# Designing a minibinder against a DUF1403 family protein

The target was a DUF1403 family protein from Hyphomicrobiales, possibly a single domain of it.

Target sequence: MARAAQESYALAAELSRRSNILLSVAPKLRAKKAARVVDLLLADDCVSAPGAATSAGLSDRATRRLFDRLMALGAVRELSGRGNFRLYGL

Starting minibinder: SAFEEAVRIARESLERTLRRLEERAKAEAGENSEEYKEWMRFIRRLAPRLLKYVTRKLRAHFEKHFDFDFDDEDDQ

Predicted starting complex, target first:
């Protein structure tokens, strides 16, 4: 039980750190479409690039560029490196 | 409980970051700039959703790790 609590505090700190990064880079994100992609990331455990493109009204290319930028800013991680379907999460 | 404490830790961390970002934005951009207004709108919308996301992740972790504590089979 004590081990589980310590792991939970560590998880809270890690999630807070990632969330604080996203808050800090928010001014560098433009437009309503970036906000929609962020909303998807917060609602789901992971988001595919095609799913984000459909939901945000972006082309596939624009969506990949957005995720590349979010990764470069440190706000988002790629969770899967498989071919035609990449998964992204915070 | 440990879950409630973990959520409190996350909430307080996000609130501290929010306050710092608001003060910096006010100092750098000025309260009347369109850049400040857009930033504050986005941050004020985003921060509660981030806390909700963190809470959901913490709850799932506790439910998985403390299965016997969070199993509601005890109706029996």
């Amino acid at each position: 039980m004590a081990r589980a609590a310590q792991e939970s505090y560590a998880l809270a700190a890690e999630l807070s750190r990632r969330s604080n990064i996203l808050l800090s880079v928010a001014p560098k994100l433009r437009a309503k479409k970036a906000a929609r992609v962020v909303d998807l990331l917060l609602a789901d455990d992971c988001v595919s690039a095609p799913g984000a493109a459909t939901s945000a009204g972006l082309s596939d290319r624009a969506t990949r560029r957005l995720f590349d930028r979010l990764m470069a800013l440190g706000a988002v991680r790629e969770l899967s490196g498989r071919g035609n379907f990449r998964l992204y999460g915070l | 409980s440990a879950f409630e404490e973990a959520v409190r830790i996350a909430r307080e961390s996000l609130e501290r970051t929010l306050r710092r970002l608001e003060e910096r934005a006010k100092a750098e951009a000025g309260e009347n700039s369109e850049e400040y207004k857009e930033w504050m709108r986005f941050i004020r919308r985003l921060a509660p959703r981030l806390l909700k996301y963190v809470t959901r992740k913490l709850r799932a972790h506790f439910e998985k790790h403390f299965d016997f504590d969070f199993d509601d089979e005890d109706d029996q």

Nothing was measured at the bench: every structure and every effect on binding was a model's prediction.

## The binder's loops and second helix

We began with N32D, in a loop of a binder that the model could not place reliably on the target. The prediction was a probable wash, so the starting design remained the parent sequence. The aspartate found no lasting partner on the target.

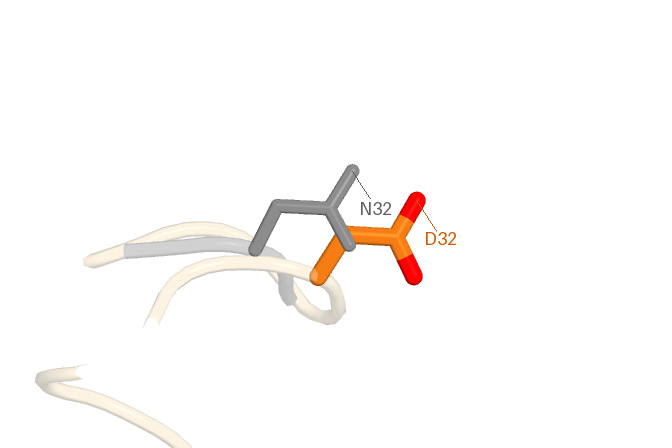
N32D is shown with no target residue near enough to draw; close-ups use gray for the old side chain, orange for the new and blue for the target. These views use one predicted model apiece and draw its polar contacts as dashes; the text goes by what most predictions agree on, which may be fewer bonds.

Round two combined V54I in helix 2 with F68M in a loop, neither position having known contacts yet. The pair produced a predicted gain in binding and became the parent sequence. I54 rested against target L15, while M68 made no consistent contact. A fuller hydrophobic fit at 54 was plausible, but neither mutation was tested alone.

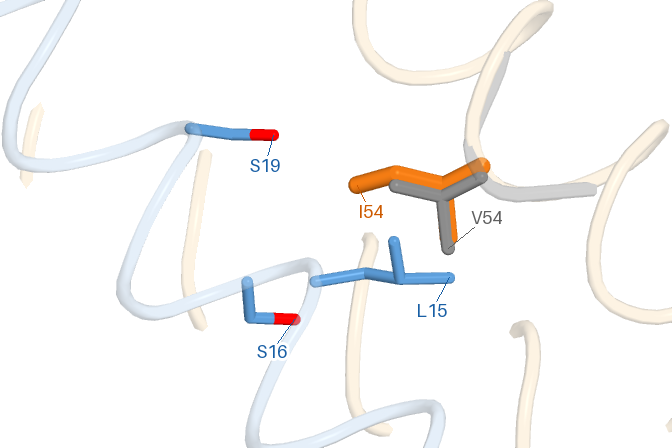
V54I is shown beside target L15, S16 and S19.

Next came L58T, at a helix 2 leucine that lay against target L11, A12 and L15. In this binder, it reduced predicted binding. The placement became uncertain again, presumably because a short, polar threonine covered that nonpolar patch poorly.

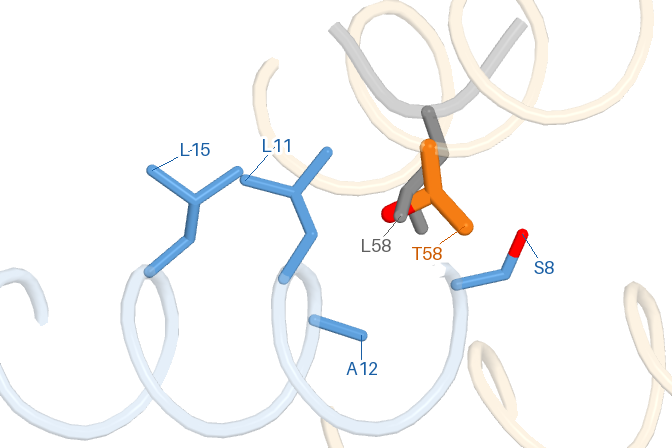
L58T is shown with target S8, L11, A12 and L15.

L50V shortened a helix 2 leucine touching target S19, L23 and L42. The modelled interaction kept about the same strength, and we stayed with the parent sequence. Valine still reached target L23 and L42, and binder F42 and I43 picked up target P27. Leucine's full length seemed unnecessary here.

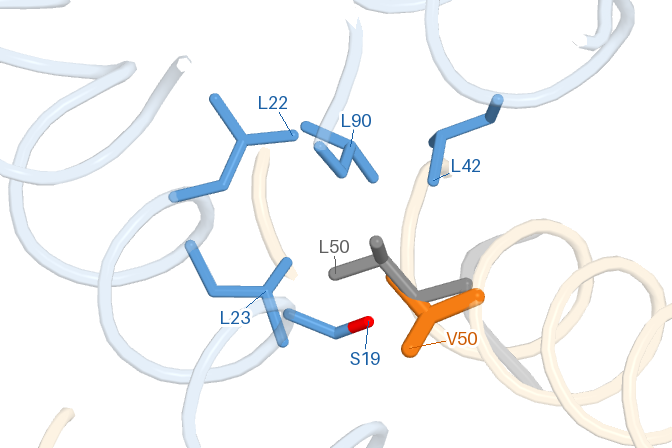
L50V is shown among target S19, L22, L23, L42 and L90.

## The first helix and its neighbors across the interface

S13A removed a helix 1 hydroxyl that hydrogen-bonded to target N20. The forecast was a probable impairment. No dependable binding arrangement emerged, suggesting that this bond, which alanine's side chain cannot make, helped position the helix.

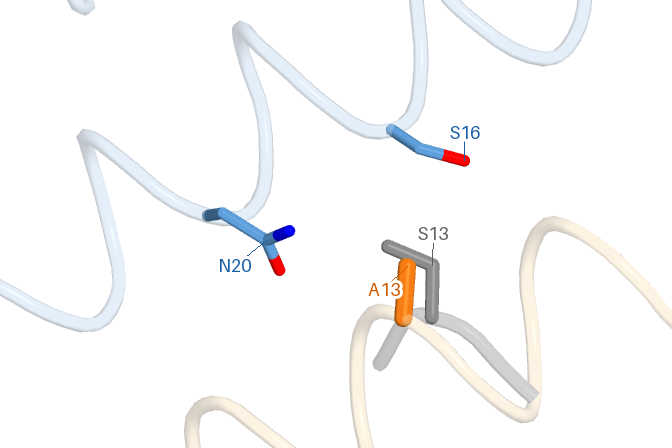
S13A is shown near target S16 and N20.

Round six was L21I/L58H. Binder L21 had touched target L23 and S24, and L58 the patch around target A12. Together they produced a large loss in predicted binding, and the model could not settle on a placement. A polar ring at 58 and earlier branching at 21 might each have spoiled the fit.

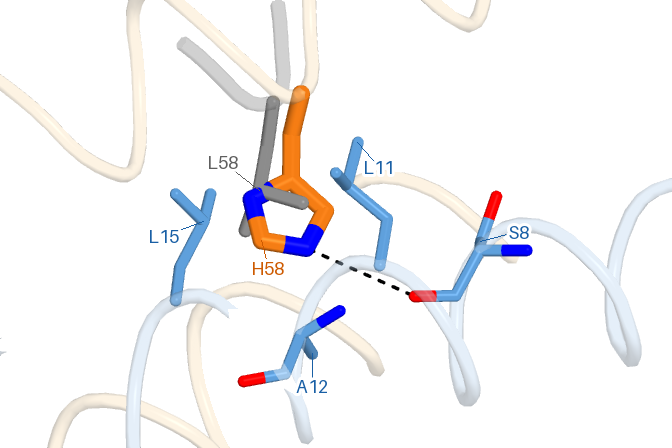
L58H is shown facing target S8, L11, A12 and L15.

T17Q replaced a helix 1 threonine that hydrogen-bonded to target N20 and leaned on both N20 and L23. It reduced computed binding and left the complex poorly defined. Glutamine can form hydrogen bonds too, but it probably lacked the compact shape this spot needed.

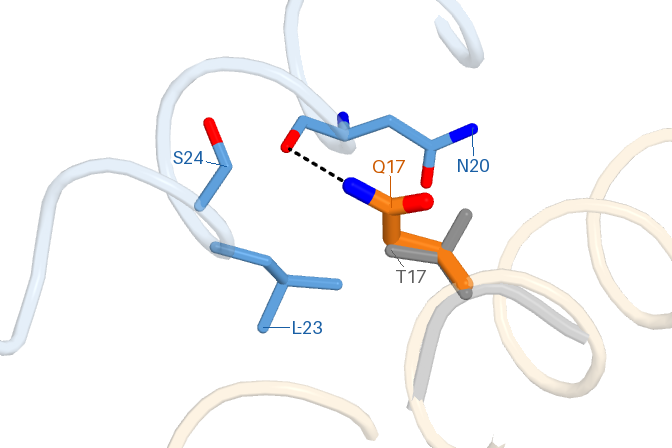
T17Q is shown with target N20, L23 and S24.

In E5M/F62Y, the original glutamate lay against target Y9 and the phenylalanine against target S8. The variant roughly matched the parent sequence in predicted strength and was not kept. M5 still touched Y9, while Y62 had no regular partner. Apparently neither the charge at 5 nor the contact from 62 was essential.

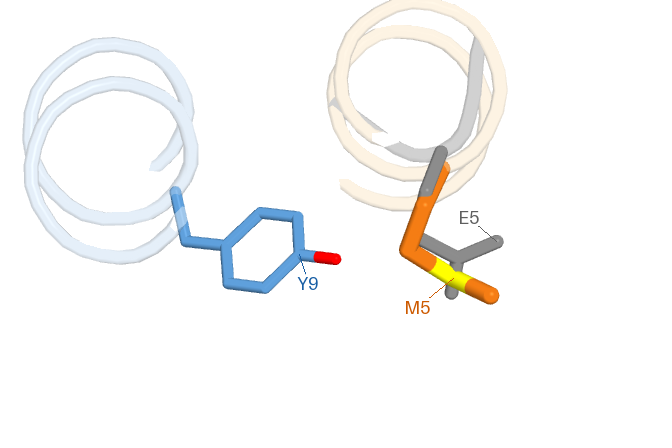
E5M is shown next to target Y9.

## Along helix 2, from target P27 to the N-terminal helix

W39E exchanged a tryptophan resting on target P27 for a glutamate. The prediction was a large improvement, and the mutation joined the parent sequence. E39 still touched P27, binder I43 gained contact with that proline, and binder E38 formed a salt bridge with target R30. Removing the bulky ring may have let this end of the helix sit better.

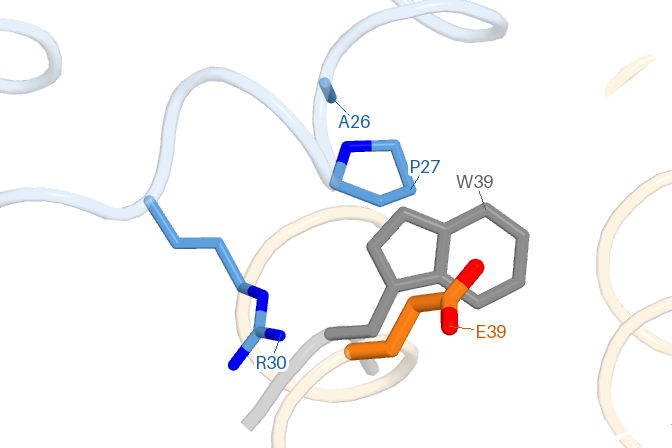
W39E is shown beside target A26, P27 and R30.

At the helix's other end, H61F changed a histidine touching target L11. It produced no net change in predicted binding and was set aside. Phenylalanine spread across target E7, S8 and L11, but binder L58 lost touch with target L15, which perhaps offset the added contact.

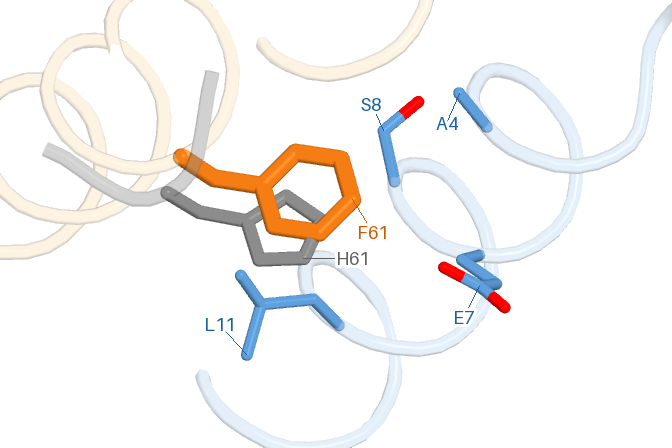
H61F is shown with target A4, E7, S8 and L11.

Round eleven tried E5M/I54L, at residues touching target Y9 and L15, respectively. This pair sharply reduced modelled binding. Both contacts survived, and L54 also reached target S19, so the contacts did not explain the loss. E5M had been tolerated in another pairing, which cast suspicion on leucine's shape at 54 without proving it responsible.

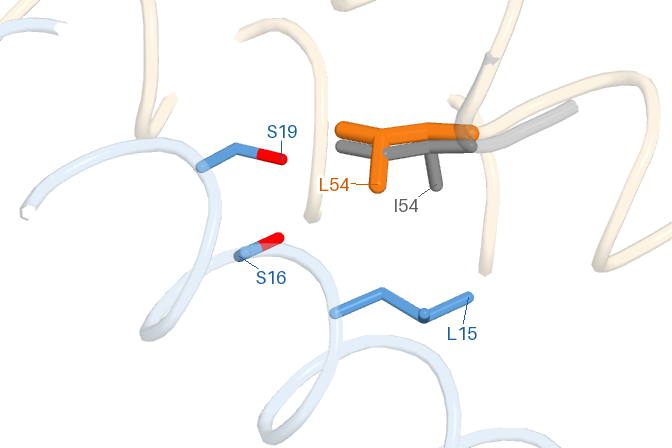
I54L is shown near target L15, S16 and S19.

I9K/E39N altered an isoleucine against target Y9 and the glutamate against target P27. Predicted strength held about level, and the parent sequence stood. K9 had no stable contact, N39 kept P27, and the bridge from binder E38 to target R30 disappeared. This suggested that the earlier gain at 39 owed more to shedding tryptophan than to adding negative charge.

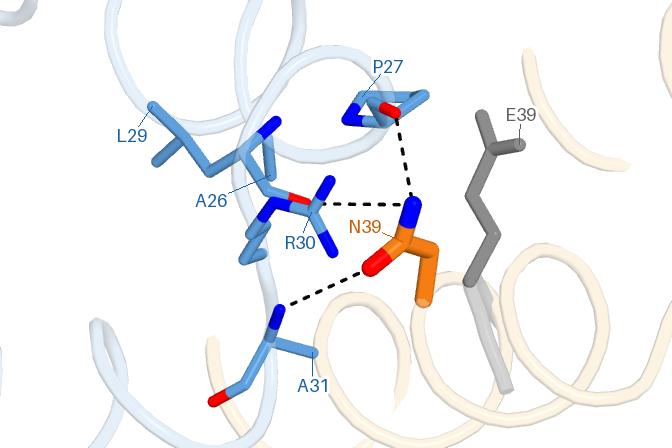
E39N is shown by target P27, R30 and their neighbors, with the old binder laid onto the new pose.

L46V trimmed a leucine lying on target L23. It was a probable wash in the model and was not carried forward. Valine touched target L23 and V38. Elsewhere, binder E28 paired with target K28 while the E38 bridge was lost, and such trades may have balanced out.

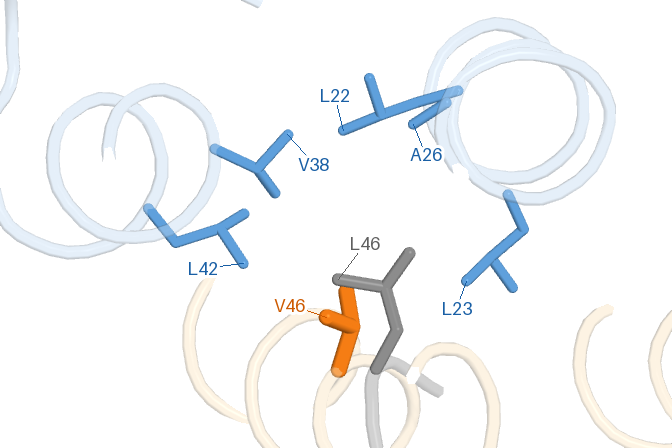
L46V is shown among target L22, L23, A26, V38 and L42.

## Around target N20, L23 and L42

S13Q/Y53I changed the serine bonded to target N20 and a tyrosine lying across target L42 and L90. The pair produced a steep loss in predicted binding. Q13 bonded to target S16 instead, I53 retained only L90, and binder R56 lost its hydrogen bond to the backbone of target L42. New salt bridges elsewhere evidently did not compensate, though the two mutations' shares could not be separated.

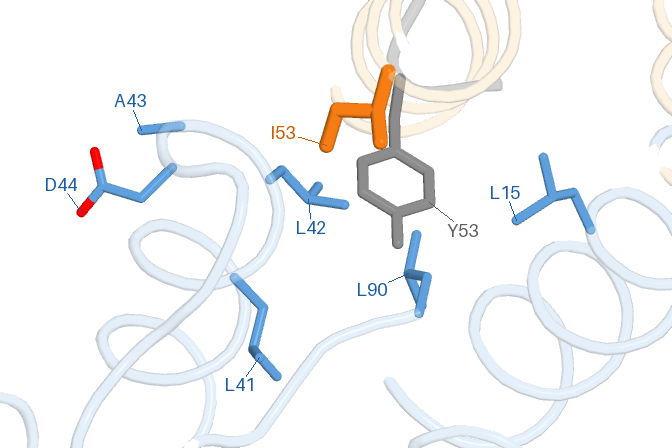
Y53I is shown with target L15, L42, L90 and nearby residues.

T17S took a methyl group from the threonine that met target N20 and L23. It lowered predicted binding. Serine still touched N20, but both the hydrogen bond and the L23 contact were gone. Since glutamine had also fared worse, threonine's branched shape probably helped aim its hydroxyl.

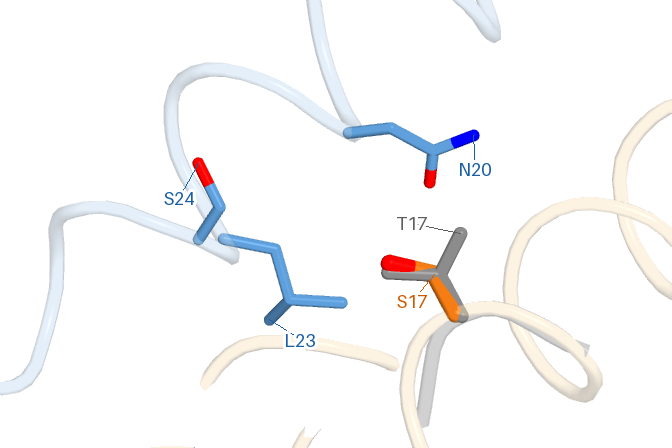
T17S is shown beside target N20, L23 and S24.

I43W enlarged the isoleucine touching target P27. The modelled interaction was far weaker than that of the parent sequence. Tryptophan touched target L23 and P27 and even hydrogen-bonded to the L23 backbone, while the binder's E38 bridge dropped out. The ring was likely too bulky to sit comfortably, despite its added contacts.

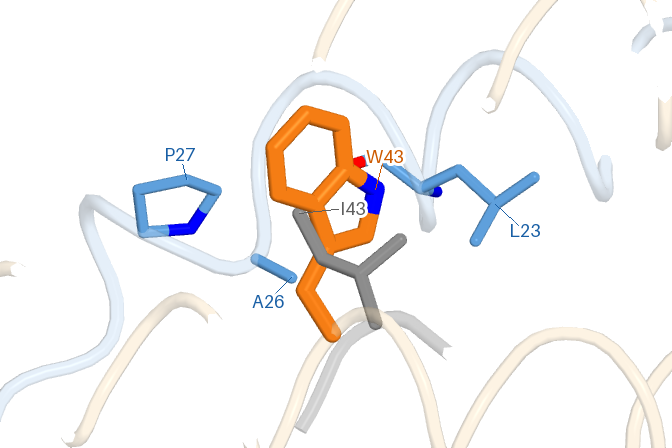
I43W is shown against target L23, A26 and P27.

L50A cut back the leucine that touched target S19, L23 and L42. The prediction was a probable improvement, and this became the parent sequence. Alanine only grazed S19 and L42. Binder R24 gained a hydrogen bond to the backbone of target S24, though it also neared the like-charged target K28, which now paired with binder E28. Alanine may have let the helices settle in a way that the larger valine, tried in an earlier parent, had not.

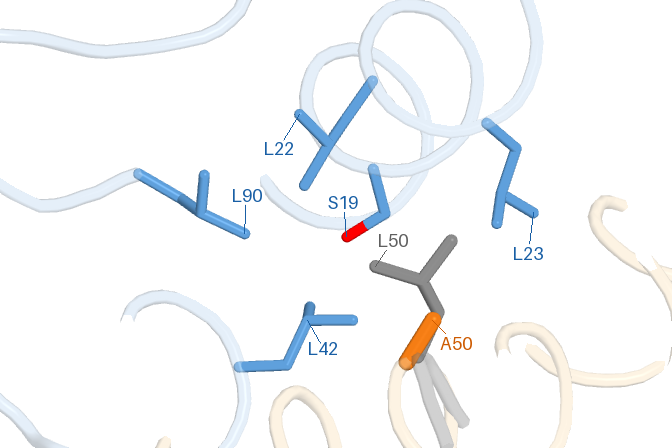
L50A is shown among target S19, L22, L23, L42 and L90.

## The flanks of the site

I43N put a polar amide in place of the isoleucine on target P27. It produced a loss in predicted binding. Asparagine merely brushed target L23 and P27. Taken with the tryptophan result, this suggested a need for a medium-sized nonpolar side chain.

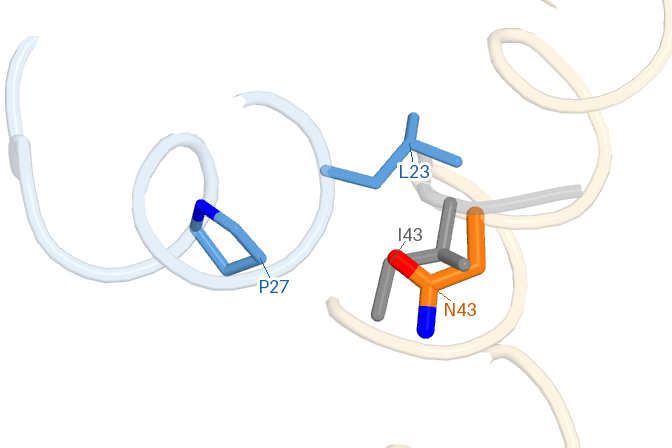
I43N is shown near target L23 and P27.

H61F was then tried in the L50A background, where the histidine still touched target L11. It did not appreciably alter predicted binding and was not adopted. Phenylalanine again reached target E7, S8 and L11, and binder I9 gained target A12. Extra contact at this edge seemed to count for little.

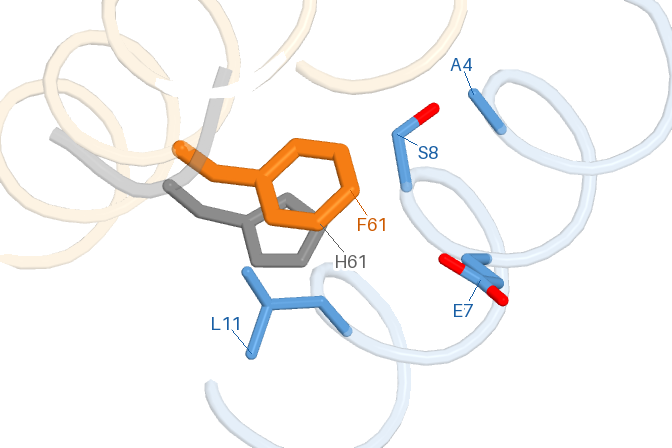
H61F is shown in this background with target A4, E7, S8 and L11.

## What the target asked of a binder

The best design carried W39E/L50A/V54I/F68M. It was predicted to bind far better than the start, with a confidently modelled interface.

Final sequence: SAFEEAVRIARESLERTLRRLEERAKAEAGENSEEYKEEMRFIRRLAPRALKYITRKLRAHFEKHFDMDFDDEDDQ

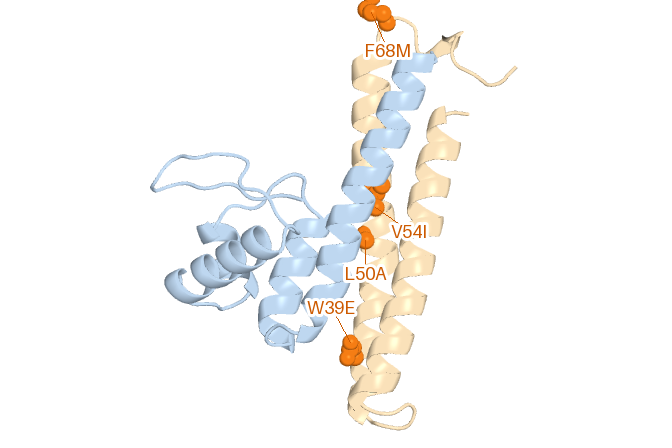
The final complex is shown with the target in pale blue, the binder in pale orange and the side chains changed from the start as orange spheres.

The predictions favored two binder helices laid along a largely helical target surface. On helix 1, they favored the small hydroxyl residues S13 and T17, both bonded to target N20. On helix 2, they favored medium-sized hydrophobic residues: I43 at target P27, L58 at target L11 and A12, and I54 at target L15. The case for I54, like that for L21 at target L23 and Y53 over target L42 and L90, rested only on paired mutations.

Less bulk was preferred in two places: alanine at binder position 50, and a polar residue smaller than tryptophan at 39. The final model also paired binder R45 and R49 with target D39, and binder R56 and K57 with target D45, although no round mutated those basic residues. Binder positions 5, 9, 32, 46, 61 and 62 appeared to tolerate the substitutions tried.

The predictions argued against tryptophan at binder positions 39 or 43, polar replacements at 43 or 58, and disturbing the hydroxyls facing target N20. Throughout, side chains of suitable size and shape seemed to matter more than added contacts.